Design review of a minibinder against Ureaplasma NifU

The target is the nitrogen fixation protein NifU from Ureaplasma, or possibly one domain of it.

Target sequence: MALSKDPLVLRSIIMEHYERPKYKLNQQQIEQLANHLTKHNKTESCIDDITIHLILENEMIKEVYFSGTGCAIATSSTDIICSSVLNSSIDQALNIIDNYLKMVSGDQYSEDHLNELIAFYNVKNQPNRIKCATIGIKTLKECLIDGR

Starting binder sequence: DEFEALMRRFMEAIEDDEDWNAFYDALDERGALKRRLAAGRGRRSARRQMRRLRRRVQRFIEEKIRQNQ

Predicted complex (target, then binder):
Amino acid sequence: MALSKDPLVLRSIIMEHYERPKYKLNQQQIEQLANHLTKHNKTESCIDDITIHLILENEMIKEVYFSGTGCAIATSSTDIICSSVLNSSIDQALNIIDNYLKMVSGDQYSEDHLNELIAFYNVKNQPNRIKCATIGIKTLKECLIDGR
Amino acid sequence: DEFEALMRRFMEAIEDDEDWNAFYDALDERGALKRRLAAGRGRRSARRQMRRLRRRVQRFIEEKIRQNQ
Repeated sequence: MALSKDPLVLRSIIMEHYERPKYKLNQQQIEQLANHLTKHNKTESCIDDITIHLILENEMIKEVYFSGTGCAIATSSTDIICSSVLNSSIDQALNIIDNYLKMVSGDQYSEDHLNELIAFYNVKNQPNRIKCATIGIKTLKECLIDGR
Repeated sequence: DEFEALMRRFMEAIEDDEDWNAFYDALDERGALKRRLAAGRGRRSARRQMRRLRRRVQRFIEEKIRQNQ
């Protein structure tokens, strides 16, 4: 289902996932996870310091979370990508990720399966925000590739 | 909470990319202040800065409303 590009709807999505992320774990919650794959990235240009926590089962994403510190854009985009790829195959998740990265860079992309990730479609016009909008998604991509 | 309600009003006042940047800057500044409060470092200063941030957002909203009248 394509999400409305009404600016108020998109801003509300970002704020909700920043203020109340569903997939962000604290240290105690990380310690409760079973053995899992991790990848970590930090930006030089802002406070973003994101770690992805991934549990795969038969090429399916069984659990996915993140931890660390991020700006509003980094936190919300990471929370949404976790929600978007949960219970997807690795290939399905990589397709969603690649389409998102095209959207943010201003290339041709498909809106199919992006859902709430559409909230970031204007980031292509805000170059100072592109790294924030991609750090969590790129870290998840690295984690998925390593887990193949 | 009170800041979240204020930021929802800010969303309604956004007109251009500069307003977008101001909105995200305010969210990020609040996040940094909340992290300082949780860490227990400079709590009085962080609370003071939180009040200043709320007043800045309120003035932004009021100015945008005035401009649209």

All structures and binding outcomes here are computed predictions, with no experiment behind them.

The first mutant changes binder Arg8 to Tyr, Ala22 to Glu and Phe60 to Leu. Arg8, on helix 1, hydrogen bonds to target Ser12 but lies near the like-charged Arg20; the other two have no steady target contact. The mutant is predicted to strengthen binding and becomes the best design so far. Tyr8 rests against target Ser12 and Met15 and hydrogen bonds to Glu16. Trading repulsion for aromatic packing is a plausible benefit, though the three mutations are not tested separately.

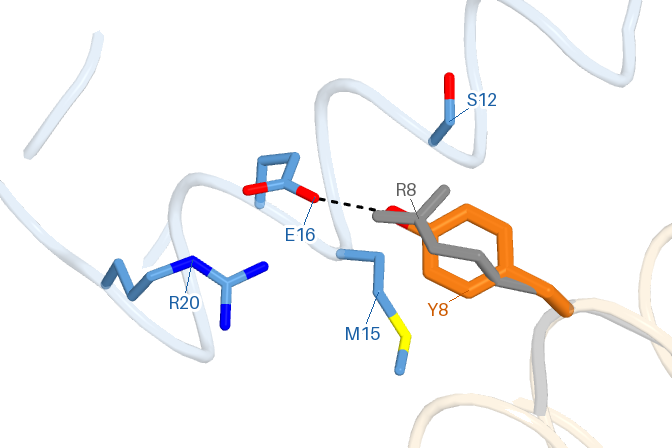
Arg8 to Tyr, with the old side chain gray, the new one orange, and target Ser12, Met15, Glu16 and Arg20 blue. Each close-up shows one of several predicted models, with close polar atoms joined by dashes; the text goes by what most predictions agree on, which may be fewer bonds.

On that design, binder Met11 goes to Tyr and Glu12 to Lys. Met11 lies across target Leu8, Arg11, Ser12 and Met15, while Glu12 touches Leu8. The predicted effect is strongly negative. Tyr11 reaches only target Arg11, Lys12 makes no lasting contact, and binder Tyr8 loses its hydrogen bond. A rigid ring may be unable to follow this surface as methionine does.

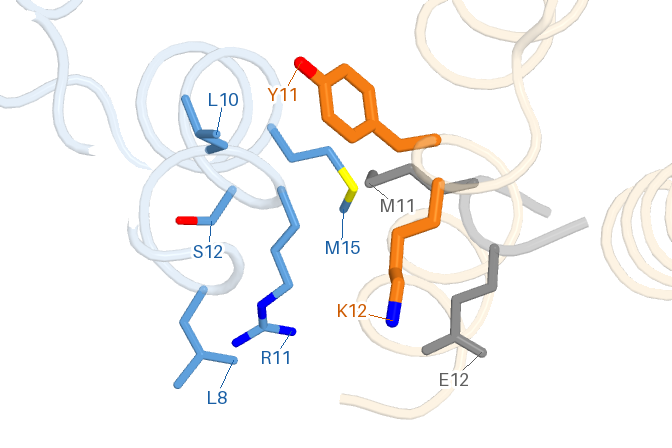
Met11 to Tyr and Glu12 to Lys, near target Leu8, Arg11, Ser12 and Met15.

In binder helix 2, Asp17 to Gln is paired with Tyr24 to Ile. Asp17 forms a salt bridge with target Arg11, and Tyr24 contacts target Ile14, Ile73 and Arg129. The pair is expected to help and is carried forward. Gln17 meets target Gln126, Ile24 keeps Ile73 and Arg129, and binder Trp20 takes over target Ile14. Binder Met11 and Ile14 also regain interactions with target Arg11. The smaller residue at 24 may let its neighbours settle closer, but Gln17 could matter as much.

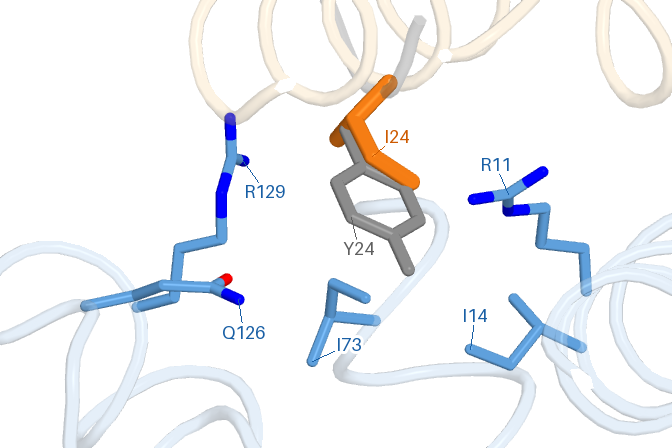
Tyr24 to Ile, among target Arg11, Ile14, Ile73, Gln126 and Arg129.

The next mutant takes binder Glu12 to Gln, Phe23 to Tyr and Asp28 to Glu. On the target, Glu12 touches Leu8, Phe23 grazes Met15, and Asp28 sits against Cys71 and hydrogen bonds to the Ala72 backbone. These mutations are predicted to weaken binding greatly. The new residues keep those contacts, and Glu28 adds target Tyr18, but binder Tyr8 loses its bond to Glu16 and binder Ile24 leaves Ile73. Accommodating longer side chains may shift the binder.

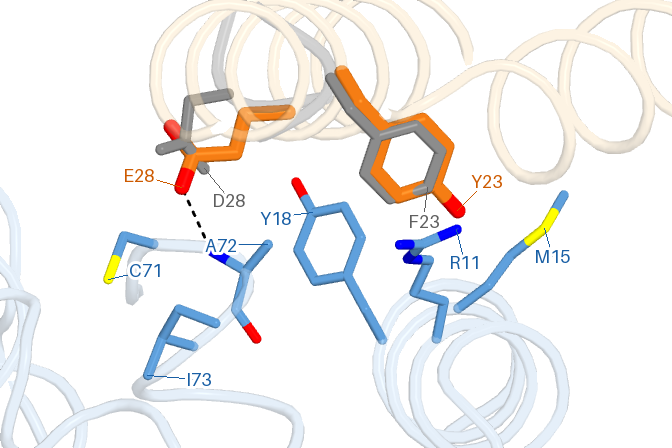
Asp28 to Glu and Phe23 to Tyr, with target Arg11, Met15, Tyr18, Cys71 and Ala72.

Binder Glu4 to Met, Ile24 to Thr and Arg35 to Lys come together. Glu4 touches target Met15 and Glu19 and forms a salt bridge with Arg20; Ile24 contacts target Ile73 and Arg129, and Arg35 contacts target Thr69. The combination is expected to hurt badly. Met4 retains only Glu19, Thr24 exchanges its packing for a hydrogen bond to Arg129, and Lys35 hardly reaches Thr69. The cost is probably spread over several sites.

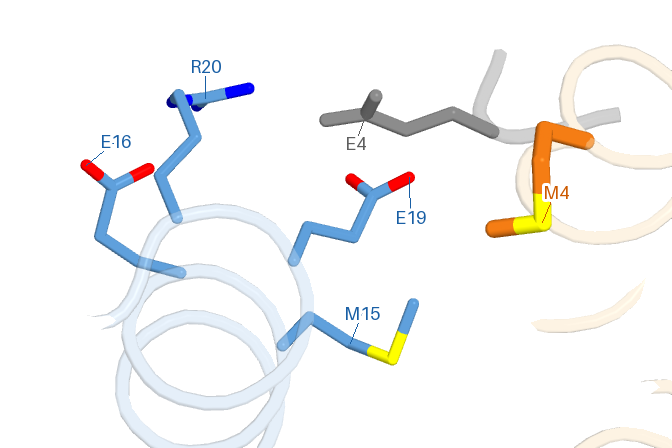
Glu4 to Met, beside target Met15, Glu16, Glu19 and Arg20.

Another mutant changes binder Asp25 to Glu and Asp28 to Leu. Asp25 only brushes target Arg129, whereas Asp28 bonds to the backbone of target Ala72. The predicted effect is large and negative. No reliable binding arrangement emerges, so new contacts cannot be read. Leucine's side chain cannot accept a hydrogen bond, which may contribute.

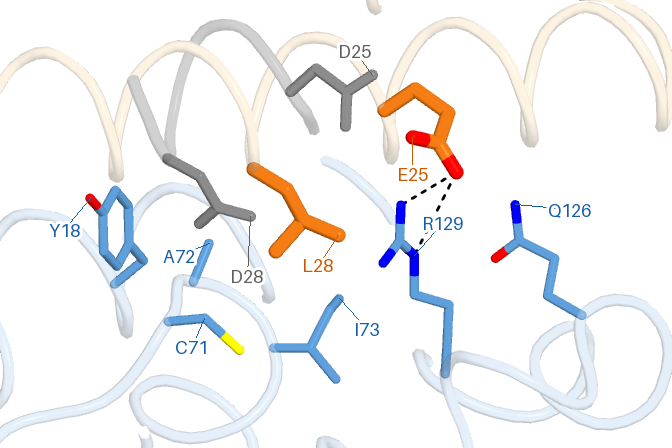
Asp28 to Leu and Asp25 to Glu, with target Tyr18, Cys71, Ala72 and Arg129.

Binder Asn21 to Asp is combined with Ala46 to Val and Glu62 to Asp. Asn21 hydrogen bonds to target Arg129, and the other two, on helix 3, have no regular target partner. Predicted binding is essentially unchanged, and the mutations are not kept. Asp21 forms a salt bridge with Arg129, while the one between binder Arg30 and target Glu19 disappears. The gain and loss may cancel.

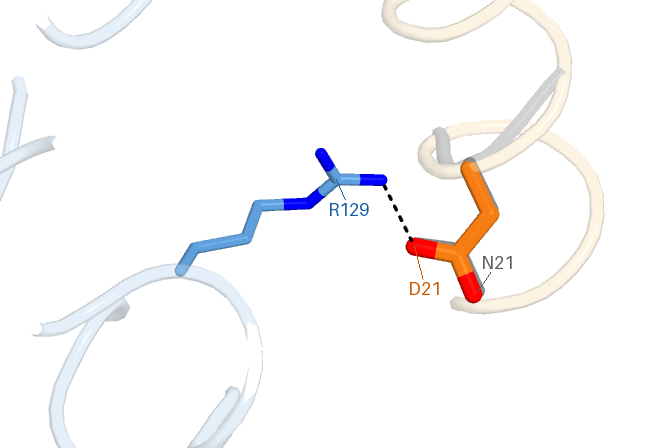
Asn21 to Asp, beside target Arg129.

Next, binder Asp25 goes to Val, Leu27 to Ile and Asp28 to Ser. Asp25 skims target Arg129, Leu27 nestles among target Met15, Tyr18 and Ala72, and Asp28 engages Cys71 and Ala72. This mutant is predicted to weaken binding sharply. Ser28 preserves the aspartate's contacts, but Val25 has no steady partner, and Ile27 loses Ala72 and a backbone hydrogen bond with Tyr18. Binder Glu4 and Met11 also leave target Met15. Branching next to the backbone may fit poorly at 27, and neutral serine may bond less well than aspartate.

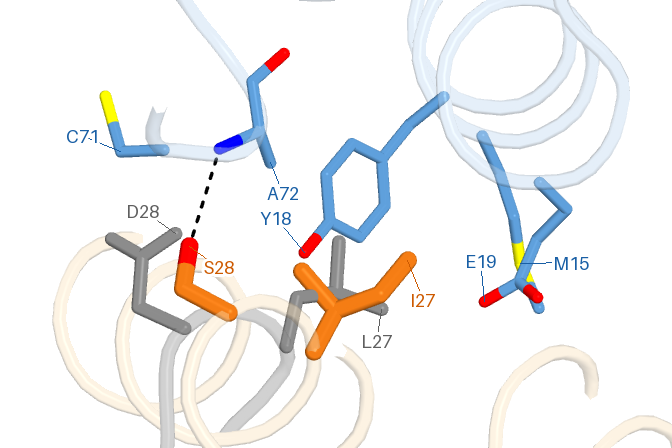
Leu27 to Ile and Asp28 to Ser, near target Met15, Tyr18, Cys71 and Ala72.

On helix 1, binder Met7 to Arg, Tyr8 to Arg and Glu12 to Trp are tried together. Met7 and Tyr8 cover target Met15, Tyr8 bonds to target Glu16, and Glu12 touches target Leu8. The set is expected to hurt severely. The binder cannot be placed with confidence. One possible cause is that charged side chains make poor partners for the nonpolar Met15.

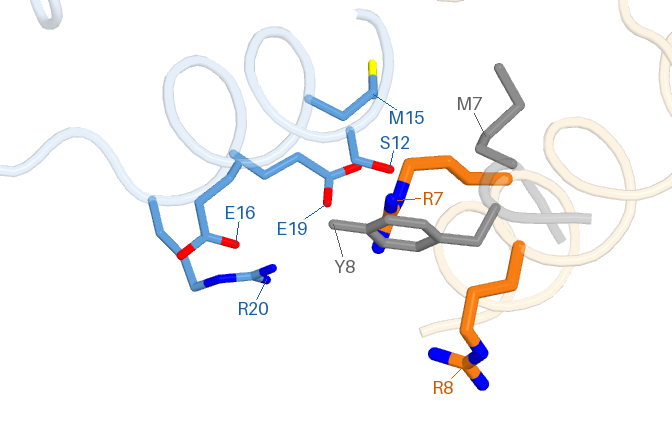
Met7 to Arg and Tyr8 to Arg, with target Ser12, Met15, Glu16, Glu19 and Arg20.

Binder Glu4 to Asp accompanies Met11 to Gln. Both original residues touch target Met15; Glu4 also pairs with target Arg20, and Met11 lies against target Arg11 and Ser12. Here the predicted effect is strongly negative. Asp4 keeps the salt bridge and Gln11 adds hydrogen bonds to Arg11 and Ser12, yet neither packs against Met15. The polar gains apparently do not repay the lost nonpolar contact.

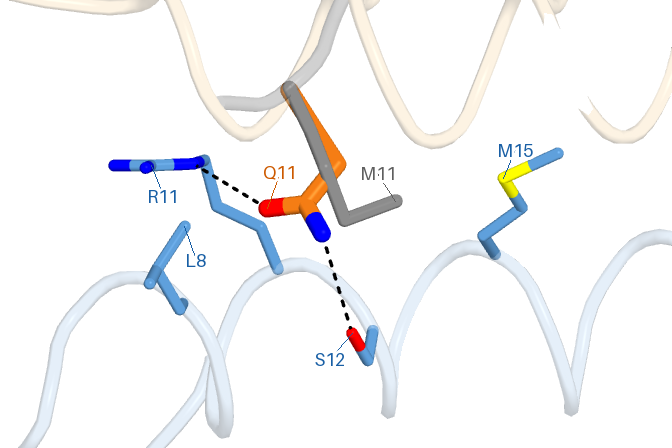
Met11 to Gln, among target Leu8, Arg11, Ser12 and Met15.

The following mutant has binder Glu12 to Asp and Phe23 to Arg. Glu12 leans on target Leu8, and Phe23 lightly touches target Met15. It is predicted to weaken binding by a wide margin. The modelled complex is too uncertain for contacts to explain why. Arginine at 23 might be repelled by target Arg11 or disturb the binder's own packing.

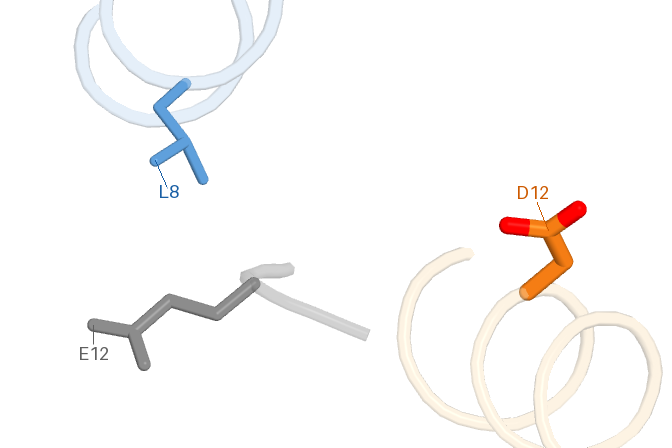
Glu12 to Asp near target Leu8, with the mutant laid onto the earlier design's pose.

Binder Tyr8 to Phe, Met11 to Arg and Asp28 to Ser follow. Tyr8 contacts target Met15 and Glu16, Met11 spans target Arg11, Ser12 and Met15, and Asp28 meets target Cys71 and Ala72. Together they are expected to hurt a great deal. Phe8 keeps Met15 but lacks the hydroxyl that bonds to Glu16, and Ser28 still bonds to Ala72. The new arginine hydrogen bonds to Ser12 but gives up Met15, as does binder Glu4. Lost packing and a positive charge beside target Arg11 are both plausible costs.

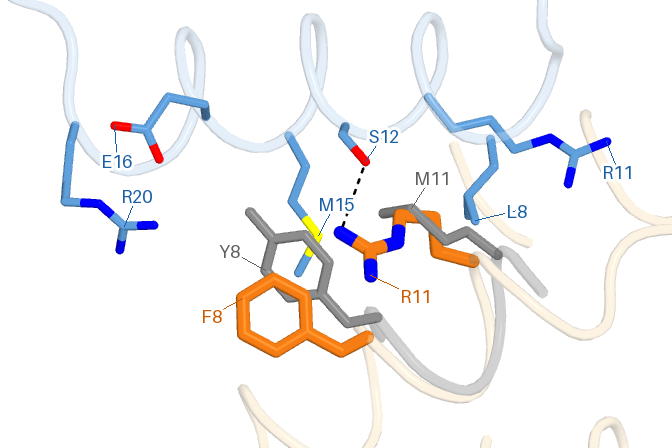
Met11 to Arg and Tyr8 to Phe, near target Leu8, Arg11, Ser12, Met15 and Glu16.

Binder Tyr8 to Lys is then paired with Asp28 to Val. Tyr8 hydrogen bonds to target Glu16 while covering Met15, and Asp28 bonds to the target's Ala72 backbone. The predicted effect is heavily negative, and no dependable complex is found. Removing the ring and the hydrogen bond acceptor may loosen both binding helices at once.

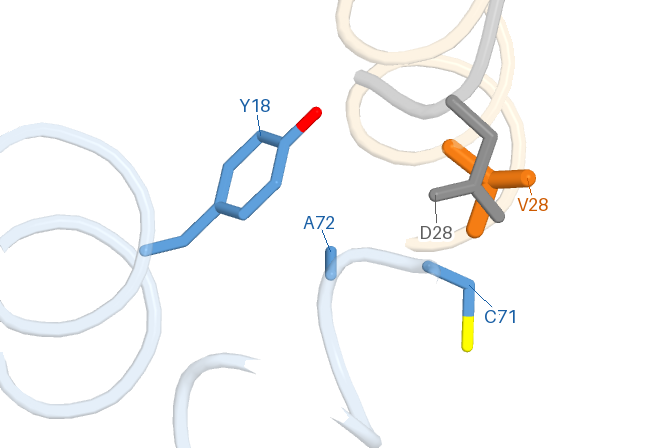
Asp28 to Val, with target Tyr18, Cys71 and Ala72.

Another pair is binder Glu4 to Ala and Tyr8 to Arg. Both old residues rest on target Met15, with Glu4 also bridging to Arg20 and Tyr8 bonding to Glu16. This is predicted to weaken binding. Ala4 scarcely reaches Met15, Arg8 sits near the positive target Arg20, and binder Leu27 slips off Met15. The likely problem is repulsion in place of attraction, along with thinner packing.

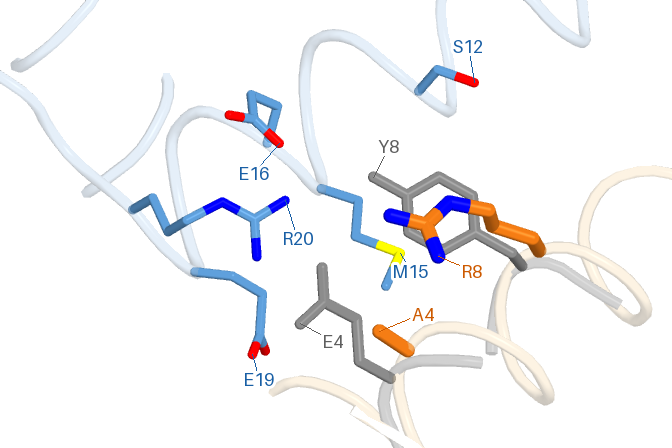
Tyr8 to Arg and Glu4 to Ala, beside target Ser12, Met15, Glu16, Glu19 and Arg20.

In helix 2, binder Leu27 goes to Phe and Asp28 to Ala. Between them, these neighbours contact target Met15, Tyr18, Cys71 and Ala72. The mutant is expected to hurt greatly. Its position on the target is unresolved, so the cause is uncertain, but phenylalanine may be too bulky here and alanine offers no side-chain hydrogen bond.

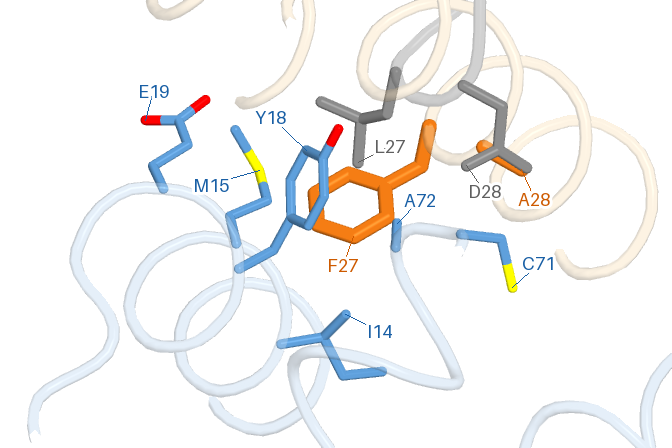
Leu27 to Phe and Asp28 to Ala, with target Ile14, Met15, Tyr18, Cys71 and Ala72.

Binder Met11 to Leu comes with Asp28 to Leu. Met11 lies along target Arg11, Ser12 and Met15, and Asp28 against target Cys71 and Ala72. The predicted effect is very negative, with no trustworthy docking. Leucine keeps position 11 nonpolar, but the accompanying loss of Asp28 hides whether it would be tolerated there.

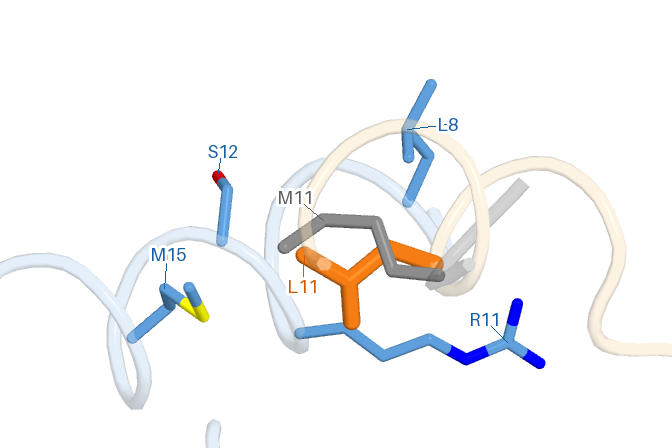
Met11 to Leu, near target Leu8, Arg11, Ser12 and Met15.

Binder Trp20 to Tyr is combined with Phe23 to Trp. Trp20 contacts target Arg11 and Ile14 and hydrogen bonds to Gln126, while Phe23 just reaches target Met15. The mutant is predicted to strengthen binding and is kept. Tyr20 makes only glancing contacts, but Trp23 packs against target Arg11 and Met15. Binder Glu4 and Met11 release Met15, and binder Lys34 gains a salt bridge with target Glu19. The large ring may be better placed at 23, with the smaller one at 20 making room, though neither mutation is tested alone.

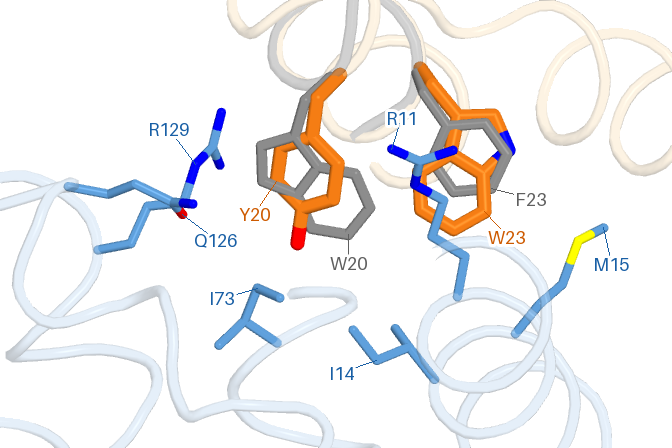
Trp20 to Tyr and Phe23 to Trp, among target Arg11, Ile14, Met15, Ile73, Gln126 and Arg129.

That mutant is the best design overall. It carries Arg8 to Tyr, Asp17 to Gln, Trp20 to Tyr, Ala22 to Glu, Phe23 to Trp, Tyr24 to Ile and Phe60 to Leu. Together these are predicted to strengthen binding greatly over the start, and the interface is modelled with confidence.

Final binder sequence: DEFEALMYRFMEAIEDQEDYNEWIDALDERGALKRRLAAGRGRRSARRQMRRLRRRVQRLIEEKIRQNQ

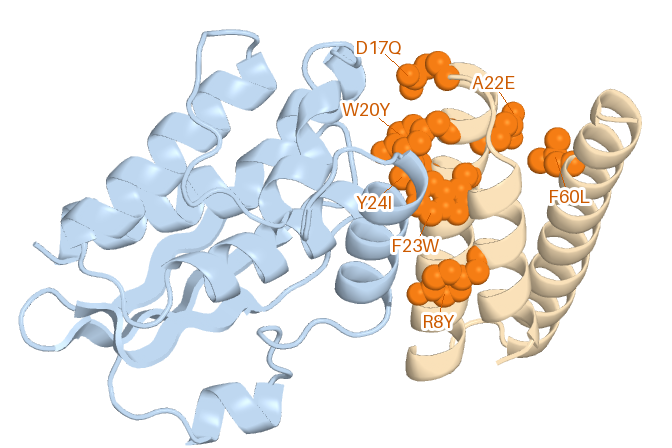
The final complex, with the target pale blue, the binder pale orange, and side chains that differ from the start as orange spheres.

The predictions favor nonpolar and aromatic cover for target Met15, supplied by binder Met7, Tyr8, Trp23 and Leu27. Tyrosine at 8 also offers a hydroxyl to target Glu16, and leucine at 27 extends the packing to target Tyr18 and Ala72. Flexible methionine is favored at binder position 11, against target Leu8, Arg11 and Ser12. Isoleucine at 24, introduced with Gln17, suits target Ile73 and Arg129, and Trp23 is favored in combination with Tyr20.

Among the binder's polar residues, the predictions favor keeping Glu4 opposite target Arg20, Glu12 beside target Leu8, and a short, acidic Asp28 at the target's Ala72 backbone. Position 21 appears to accept either Asn or Asp facing target Arg129. Every mutant that replaces binder Met11, Glu12 or Asp28 is expected to hurt greatly, although each carries other mutations too. The predictions argue against positive charges at binder positions 7, 8, 11 and 23, and against trading packing for extra polar bonds. Even the salt bridge from binder Lys34 to target Glu19 appears in several mutants predicted to bind far more weakly, so a new contact is best judged alongside what the rest of the interface loses.